The target is the NIF system FeS cluster assembly NifU C-terminal domain-containing protein from Actinomycetes.

Target sequence: MSELVDSATVDAALLQFTEMMATDGYVLSWSLSGEAAVVVRIDATADACADCLVPKPVIEAIMASALESTPYSLDHVVLPAGGH

Starting nanobody, numbered sequentially along its chain: QVQLVESGGGLVQAGGSLRLSCAASGFTFSNLYVHWYRQAPGKEREWVAAIYTRYGFEHYADSVKGRFTISRDNAKNTVYLQMNSLKPEDTAVYYCNVEEYYGLLESDSYWGQGTQVTVSS

The two are predicted to dock like this:
Amino acid sequence: MSELVDSATVDAALLQFTEMMATDGYVLSWSLSGEAAVVVRIDATADACADCLVPKPVIEAIMASALESTPYSLDHVVLPAGGH
Amino acid sequence: QVQLVESGGGLVQAGGSLRLSCAASGFTFSNLYVHWYRQAPGKEREWVAAIYTRYGFEHYADSVKGRFTISRDNAKNTVYLQMNSLKPEDTAVYYCNVEEYYGLLESDSYWGQGTQVTVSS
């Protein structure tokens, strides 16, 4: 009950993208970088389609737009680490 | 040999509808981030809507939400802007812009010639 973050609001705003990216093997998660700034993290599973990953500027524009209806804003997106 | 050709503009009464097309030829099968912009005389170019072709993610400027719909037809390599409930303030030249990505950060940007939309009161 001491949680100040309305995580359900952020989860709902990002749900469509979370589900669609999961079909290509990517897991979306998020955290706060301040009181109302959201960092979105995208991680690859073993089954991820490497060529399917959305370019960073595109993801950031879309996530920022999705959060506009919430008290939160996008800070940035962290893409999965590159392969070796 | 890439080309973007906008069409579908014209004169329409307030409350009417138009559908703009952006035919994108010469692009390789790739991830395209396609935008519509508009520019009224004496004003700065204004972003209107965008679609990302991989997943069909679409988003809109607040001024057009609920009235305009962006879509695409994969078979025709064409992006559409369906404009409903048009208002005189929608009068502008509408431009198609394609960002063609060749990585996670790098893209080339291409512009069409524009199509005039005029909404009379």

All structures and binding outcomes here come from prediction, and none from measurement.

## Candidate 1: Tyr101Lys

Checked in silico, Tyr101Lys looks like a major downgrade. The binder's Tyr101, in CDR3, rests against target Pro55, Pro57 and Val58, and with lysine there the complex cannot be modelled reliably. Aromatic rings stack well on prolines, so a flexible, charged chain is probably a poor substitute. The starting nanobody remains the working design.

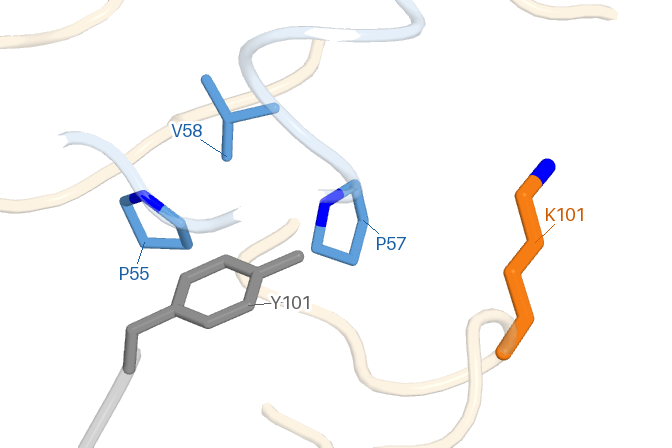
Tyr101Lys is overlaid on the earlier pose, with the old side chain gray, the new one orange, and target Pro55, Pro57 and Val58 blue. Throughout, dashed lines are the polar contacts of just the one model drawn; the text counts only contacts that most of the models share.

## Candidate 2: Tyr55Phe

Carrying Tyr55Phe, the binder is predicted to hold the target far more weakly than the working design does. Tyr55, in CDR2, touches target Met20, Asp24 and Val54 and hydrogen-bonds to Asp24. Phenylalanine lacks only the hydroxyl, yet no dependable binding mode emerges, which suggests that this hydrogen bond matters.

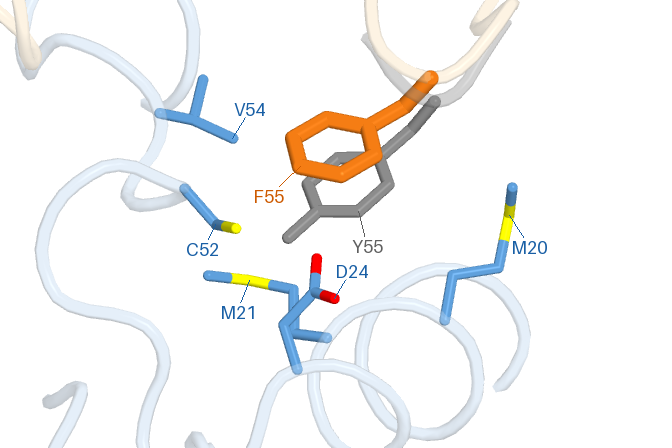
Tyr55Phe is overlaid on the earlier pose beside target Met20, Asp24 and Val54.

## Candidate 3: His59Phe

Consider His59Phe, which leaves predicted affinity about where it was. This CDR2 residue keeps its contact with target Ala61 and trades Ser65 for Ile62. Meanwhile, binder Tyr55 stops packing against target Asp24, and binder Tyr101 leaves target Val58. These losses may offset the new hydrophobic contact, and the mutation is not kept.

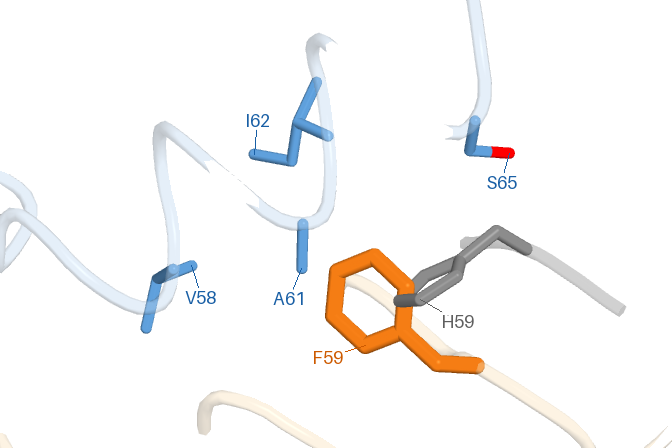
His59Phe is shown with target Val58, Ala61, Ile62 and Ser65.

## Candidate 4: Tyr55Met

The Tyr55Met mutant looks, by prediction, like a long step backward, with no trustworthy placement on the target. Methionine could suit target Met20 and Val54, but like phenylalanine it has no hydroxyl to offer Asp24. Hydrophobicity alone appears insufficient here.

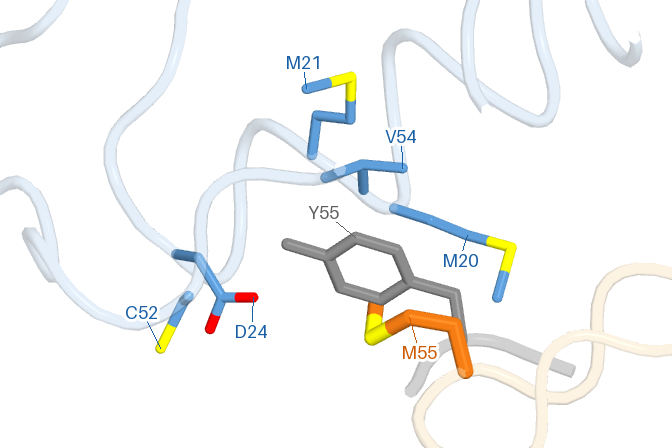
Tyr55Met is overlaid on the earlier pose beside target Met20, Asp24 and Val54.

## Candidate 5: Phe57Ser

In silico, Phe57Ser comes out as a severe downgrade. Phe57, in CDR2, covers a hydrophobic patch formed by target Phe17, Met20 and Ile62. The mutant gives no reliable complex, plausibly because serine is too small and polar to bury that surface.

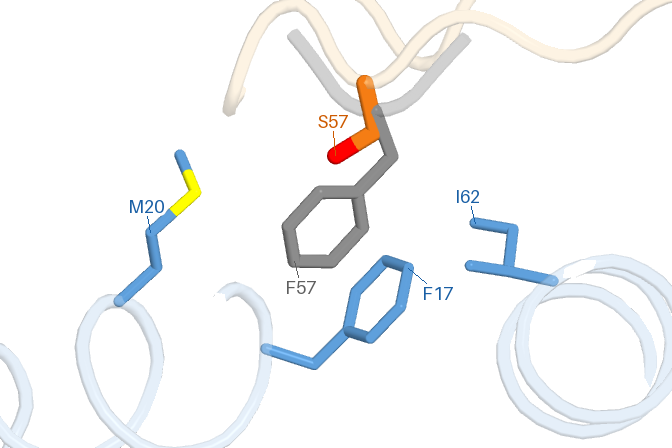
Phe57Ser is overlaid on the earlier pose beside target Phe17, Met20 and Ile62.

## Candidate 6: Tyr33Asp

With Tyr33Asp, the modelled interaction is far weaker than the working design's. Tyr33, in CDR1, leans on target Val58, whereas the mutant's placement is uncertain. Losing the ring and bringing a charge near valine could both be costly.

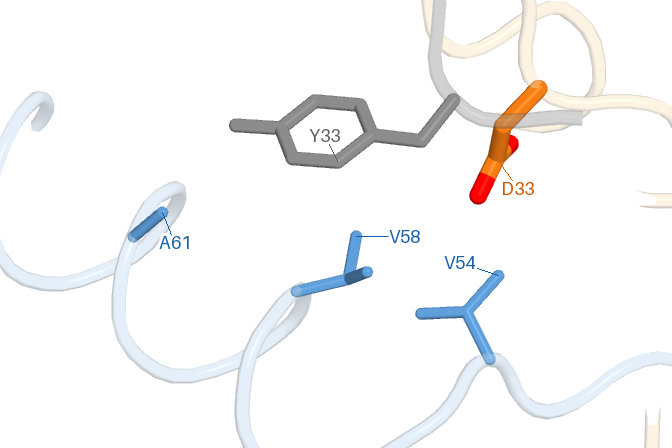
Tyr33Asp is shown with target Val54, Val58 and Ala61.

## Candidate 7: Tyr33Val

Now take Tyr33Val, which sharply lowers predicted affinity. Valine is uncharged and chemically suited to target Val58, yet again no convincing complex forms. The position may need tyrosine's reach or flat face.

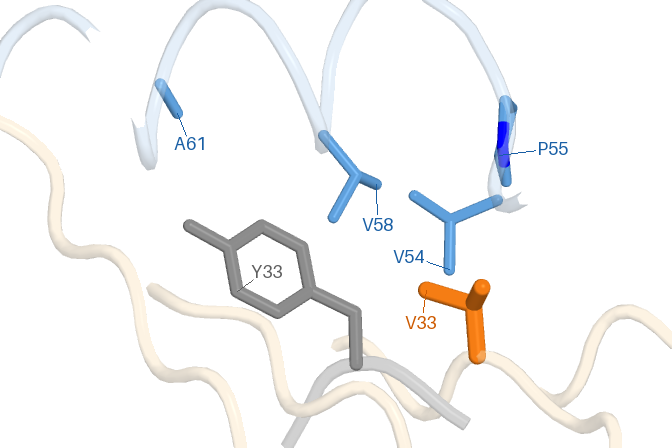
Tyr33Val is shown with target Val54, Pro55, Val58 and Ala61.

## Candidate 8: Tyr55Phe/His59Tyr/Gly103Glu/Leu105Tyr

The Tyr55Phe/His59Tyr/Gly103Glu/Leu105Tyr mutant is a large predicted setback. Besides two CDR2 residues, it alters CDR3 at Gly103, which grazes target Pro55, and Leu105, which lies against target Lys56. The new contacts cannot be assigned. Tyr55Phe is damaging alone and could explain the result, so the other mutations cannot be judged.

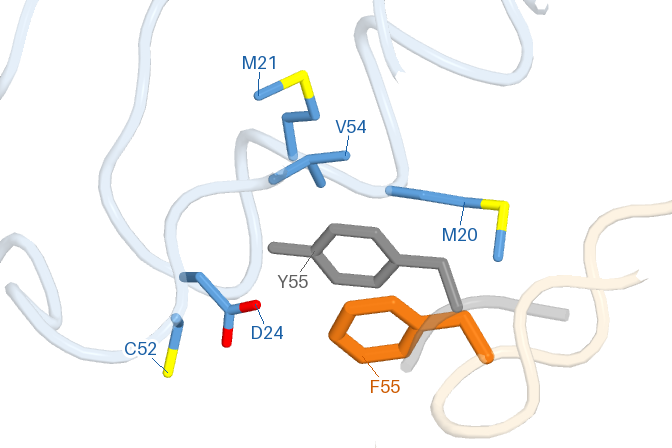
Tyr55Phe from this combination is overlaid on the earlier pose beside target Met20, Asp24 and Val54.

## Candidate 9: Tyr101Asn

Tested computationally, Tyr101Asn looks much worse. The ring's contacts with target Pro55, Pro57 and Val58 give way to an uncertain binding mode. Since neutral asparagine fails as lysine does, the missing ring is a likelier cause than charge.

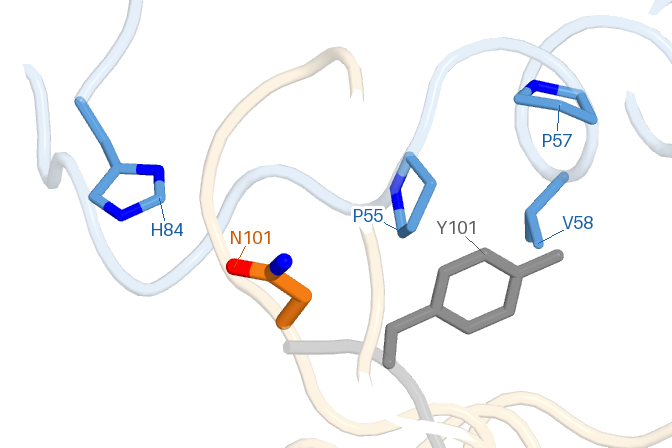
Tyr101Asn is shown with target Pro55, Pro57, Val58 and His84.

## Candidate 10: Arg54Tyr

Carrying Arg54Tyr, the binder forms a stronger predicted interaction than the working design. In CDR2, Arg54 makes a salt bridge with target Asp24 and touches Cys52. Tyrosine keeps the Cys52 contact and both hydrogen-bonds to Asp24 and packs against it, although binder Tyr101 loses target Pro57. A rigid, neutral ring may cost less to immobilize and strip of water than arginine. This becomes the working design.

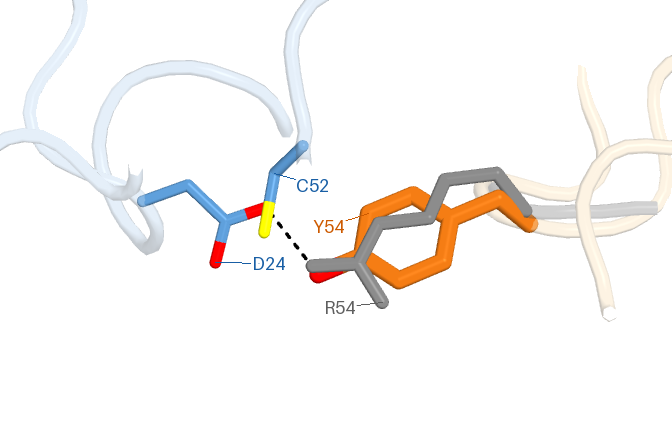
Arg54Tyr is shown with target Asp24 and Cys52.

## Candidate 11: Phe57Trp

Consider Phe57Trp, for which computed affinity falls far below the working design's. Binder Phe57 now contacts target Phe17, Met20, Ile59 and Ile62, but the tryptophan mutant cannot be placed with confidence. The larger ring may be hard to accommodate in this sequence, though the contacts do not establish why.

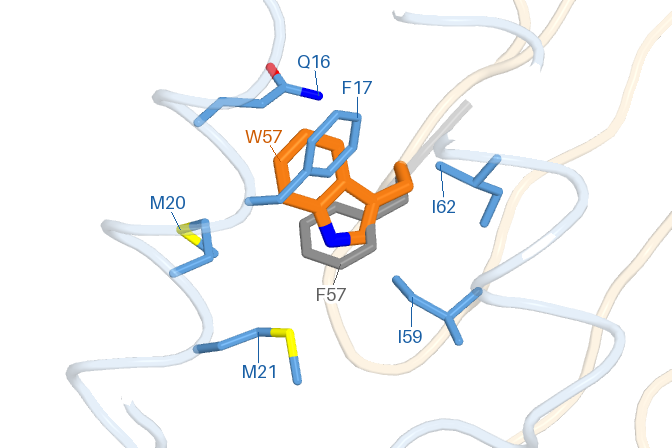
Phe57Trp is overlaid on the earlier pose beside target Phe17, Met20, Ile59 and Ile62.

## Candidate 12: Tyr33His

The Tyr33His mutant is predicted to lose much ground. Histidine offers target Val58 a ring, but a smaller, more polar one, and no credible complex results. Aromaticity alone seems unable to replace tyrosine here.

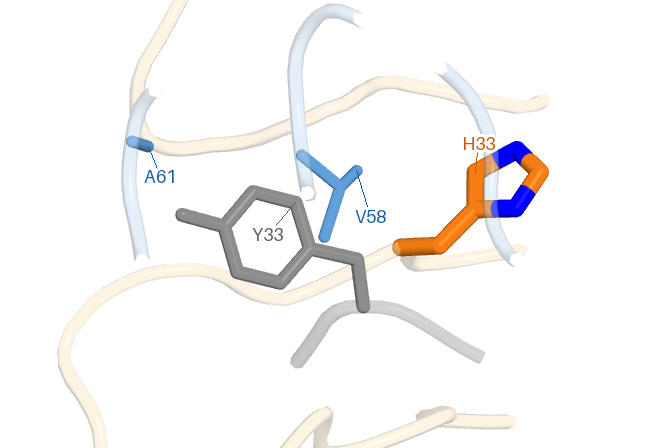
Tyr33His is shown with target Val58 and Ala61.

## Candidate 13: Tyr33Arg/Tyr55Trp/Phe57Trp/Leu104Tyr

Checked in silico, Tyr33Arg/Tyr55Trp/Phe57Trp/Leu104Tyr looks like a steep downgrade. It changes three aromatic contact residues along with CDR3 Leu104, which touches target Leu53 and shares a backbone hydrogen bond with target Lys56. The modelled complex is unreliable, and no single mutation can be blamed.

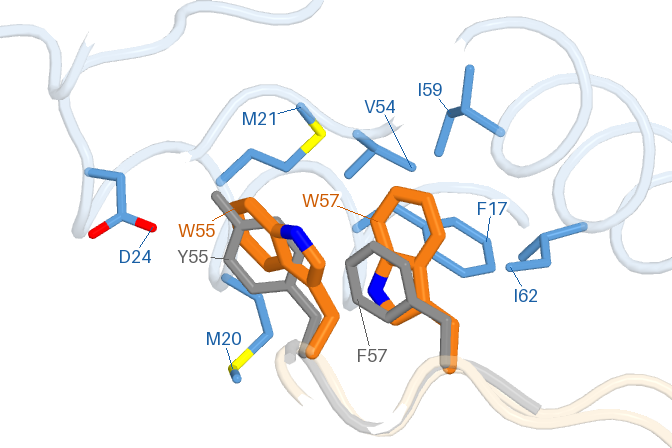
Phe57Trp and Tyr55Trp are overlaid on the earlier pose beside target Phe17, Met20, Asp24 and Ile62.

## Candidate 14: Asn31His

With Asn31His, predicted binding is far stronger than the working design's. Both residues at this CDR1 position only brush target Asp51, so the local contact does not explain the gain. Elsewhere, binder Tyr33, Tyr101 and Leu105 gain contacts with target Ile62, Pro57 and Lys56, respectively, perhaps because the loops settle differently. Asn31His joins Arg54Tyr in the working design.

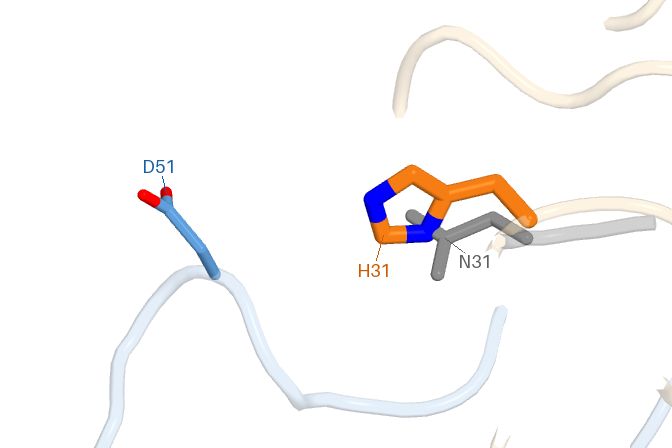
Asn31His is shown with target Asp51.

## Candidate 15: His31Lys/Tyr54Arg/Phe57Trp/Glu58Thr

Take His31Lys/Tyr54Arg/Phe57Trp/Glu58Thr, which lowers predicted affinity. The binder's restored Arg54 touches target Cys52 but does not engage Asp24, and binder Tyr55 loses target Met21. Trp57 gains target Met21 and Val54 while giving up Gln16. Binder positions 31 and 58 still only skim target Asp51 and Ile62. The lost bond to Asp24 may contribute, but the effects cannot be separated, and none of these mutations is kept.

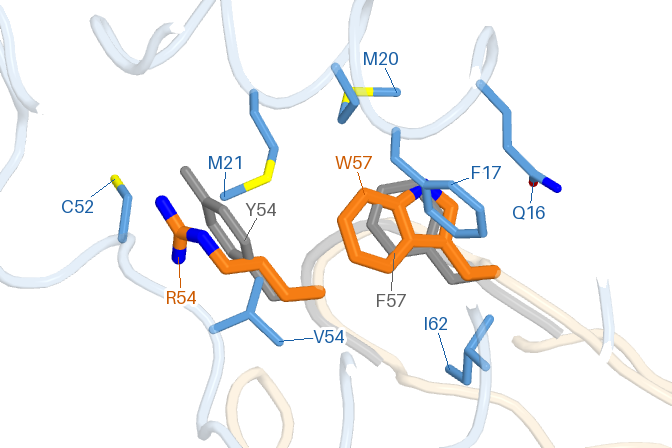
Phe57Trp and Tyr54Arg are shown with target Phe17, Met20, Met21, Cys52 and Val54.

## Candidate 16: Leu105Tyr

The Leu105Tyr mutant looks like a wash in the prediction. Either side chain lies against target Lys56, whose long hydrocarbon stem can presumably support a leucine or a ring. The working design keeps leucine.

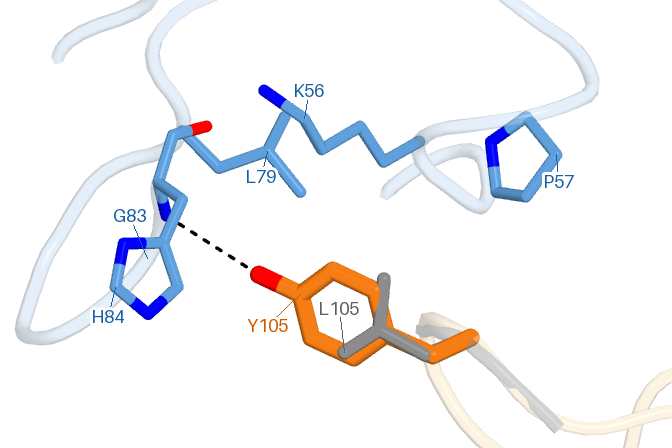
Leu105Tyr is shown with target Lys56, Pro57 and Leu79.

## Candidate 17: Phe57Trp/His59Ile/Gly103Ser/Leu105Tyr

In silico, Phe57Trp/His59Ile/Gly103Ser/Leu105Tyr looks like an upgrade. Binder Trp57 retains target Phe17, Met20 and Ile62, exchanging Gln16 and Ile59 for Met21 and Val54. Binder Ile59 meets target Ala61, Ile62 and Ser65 as histidine did, but with a nonpolar surface. In CDR3, Ser103 still only grazes target Pro55, and Tyr105 stays against target Lys56. Binder Tyr33 loses target Ile62.

Phe57Trp alone fares badly in candidate 11, so its effect appears to depend on the surrounding sequence, which now also includes His31. The credit belongs to the combination, and all four mutations enter the working design.

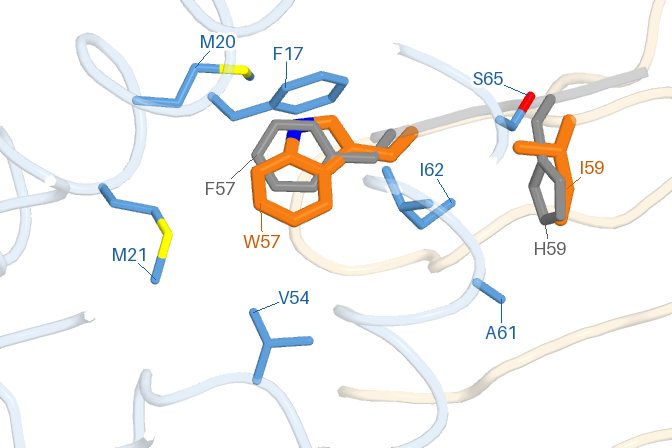
Phe57Trp and His59Ile are shown with target Phe17, Met20, Met21, Val54, Ala61, Ile62 and Ser65.

## Candidate 18: Trp57Val/Tyr101Val/Ser103Asn/Leu104Glu

Carrying Trp57Val/Tyr101Val/Ser103Asn/Leu104Glu, the binder is expected to bind far more weakly than the working design. Two large rings shrink to valines, and a charge replaces the leucine that touches target Leu53, Pro55 and Leu79. No dependable complex remains, probably because so much hydrophobic contact is removed at once.

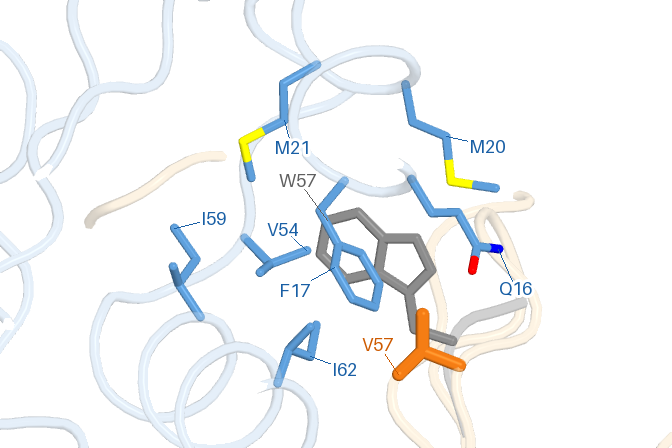
Trp57Val is shown with target Phe17, Met20, Met21, Val54 and Ile62.

## Candidate 19: Trp57Met

Consider Trp57Met, which lowers computed affinity relative to the working design. Methionine still reaches target Phe17, Met20 and Ile62 but misses Met21 and Val54, and binder Leu104 loses target Pro55. Its slender chain seems to fill the patch less fully, so tryptophan stays.

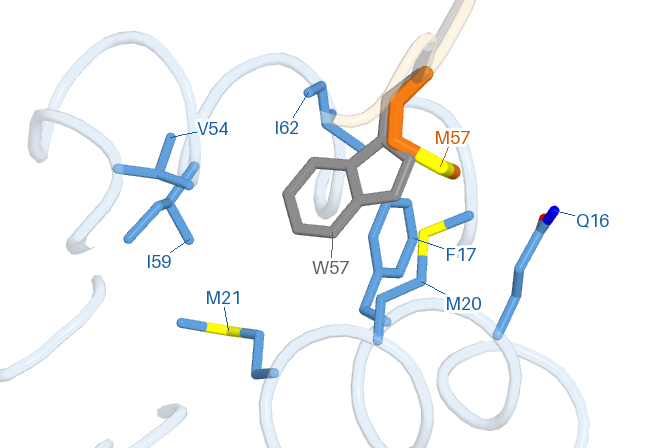
Trp57Met is shown with target Phe17, Met20, Met21, Val54 and Ile62.

## What the target wants

Candidate 17 is the best design overall and is predicted to bind far better than the start. It carries Asn31His/Arg54Tyr/Phe57Trp/His59Ile/Gly103Ser/Leu105Tyr.

Final sequence: QVQLVESGGGLVQAGGSLRLSCAASGFTFSHLYVHWYRQAPGKEREWVAAIYTYYGWEIYADSVKGRFTISRDNAKNTVYLQMNSLKPEDTAVYYCNVEEYYSLYESDSYWGQGTQVTVSS

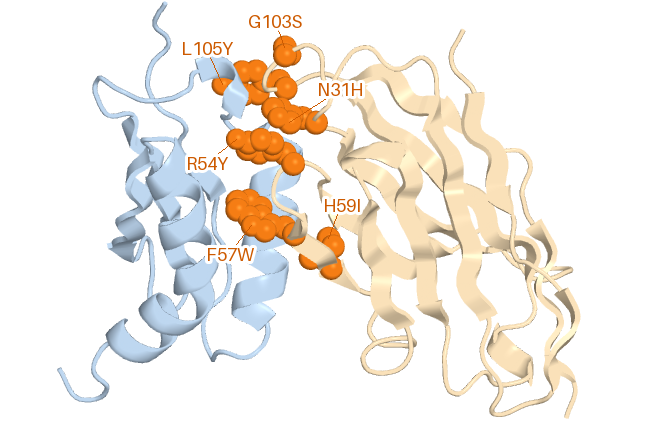
The final complex shows the target in pale blue and the binder in pale orange, with side chains that differ from the start as orange spheres.

The predictions favor an aromatic CDR2 that covers hydrophobic surface while hydrogen-bonding to target Asp24, as binder Tyr54 and Tyr55 both do. Binder position 57 needs a large hydrophobic side chain for the patch around target Phe17, Met20 and Ile62. Phenylalanine serves, while tryptophan is favored only in the combination that includes binder His31 and Ile59.

Along the target's Val54 to Val58 stretch, the models favor keeping binder Tyr33 and Tyr101. Binder Tyr52 also sits there, and framework Lys65 forms a salt bridge with target Glu68, though neither is tested. Binder Leu104 adds hydrophobic packing and a backbone hydrogen bond, position 105 accepts leucine or tyrosine, and histidine is preferred at 31 despite little direct contact.

The predictions argue against replacing the binder's rings at 33, 57 and 101 with small or charged residues, and against removing the hydroxyl of Tyr55.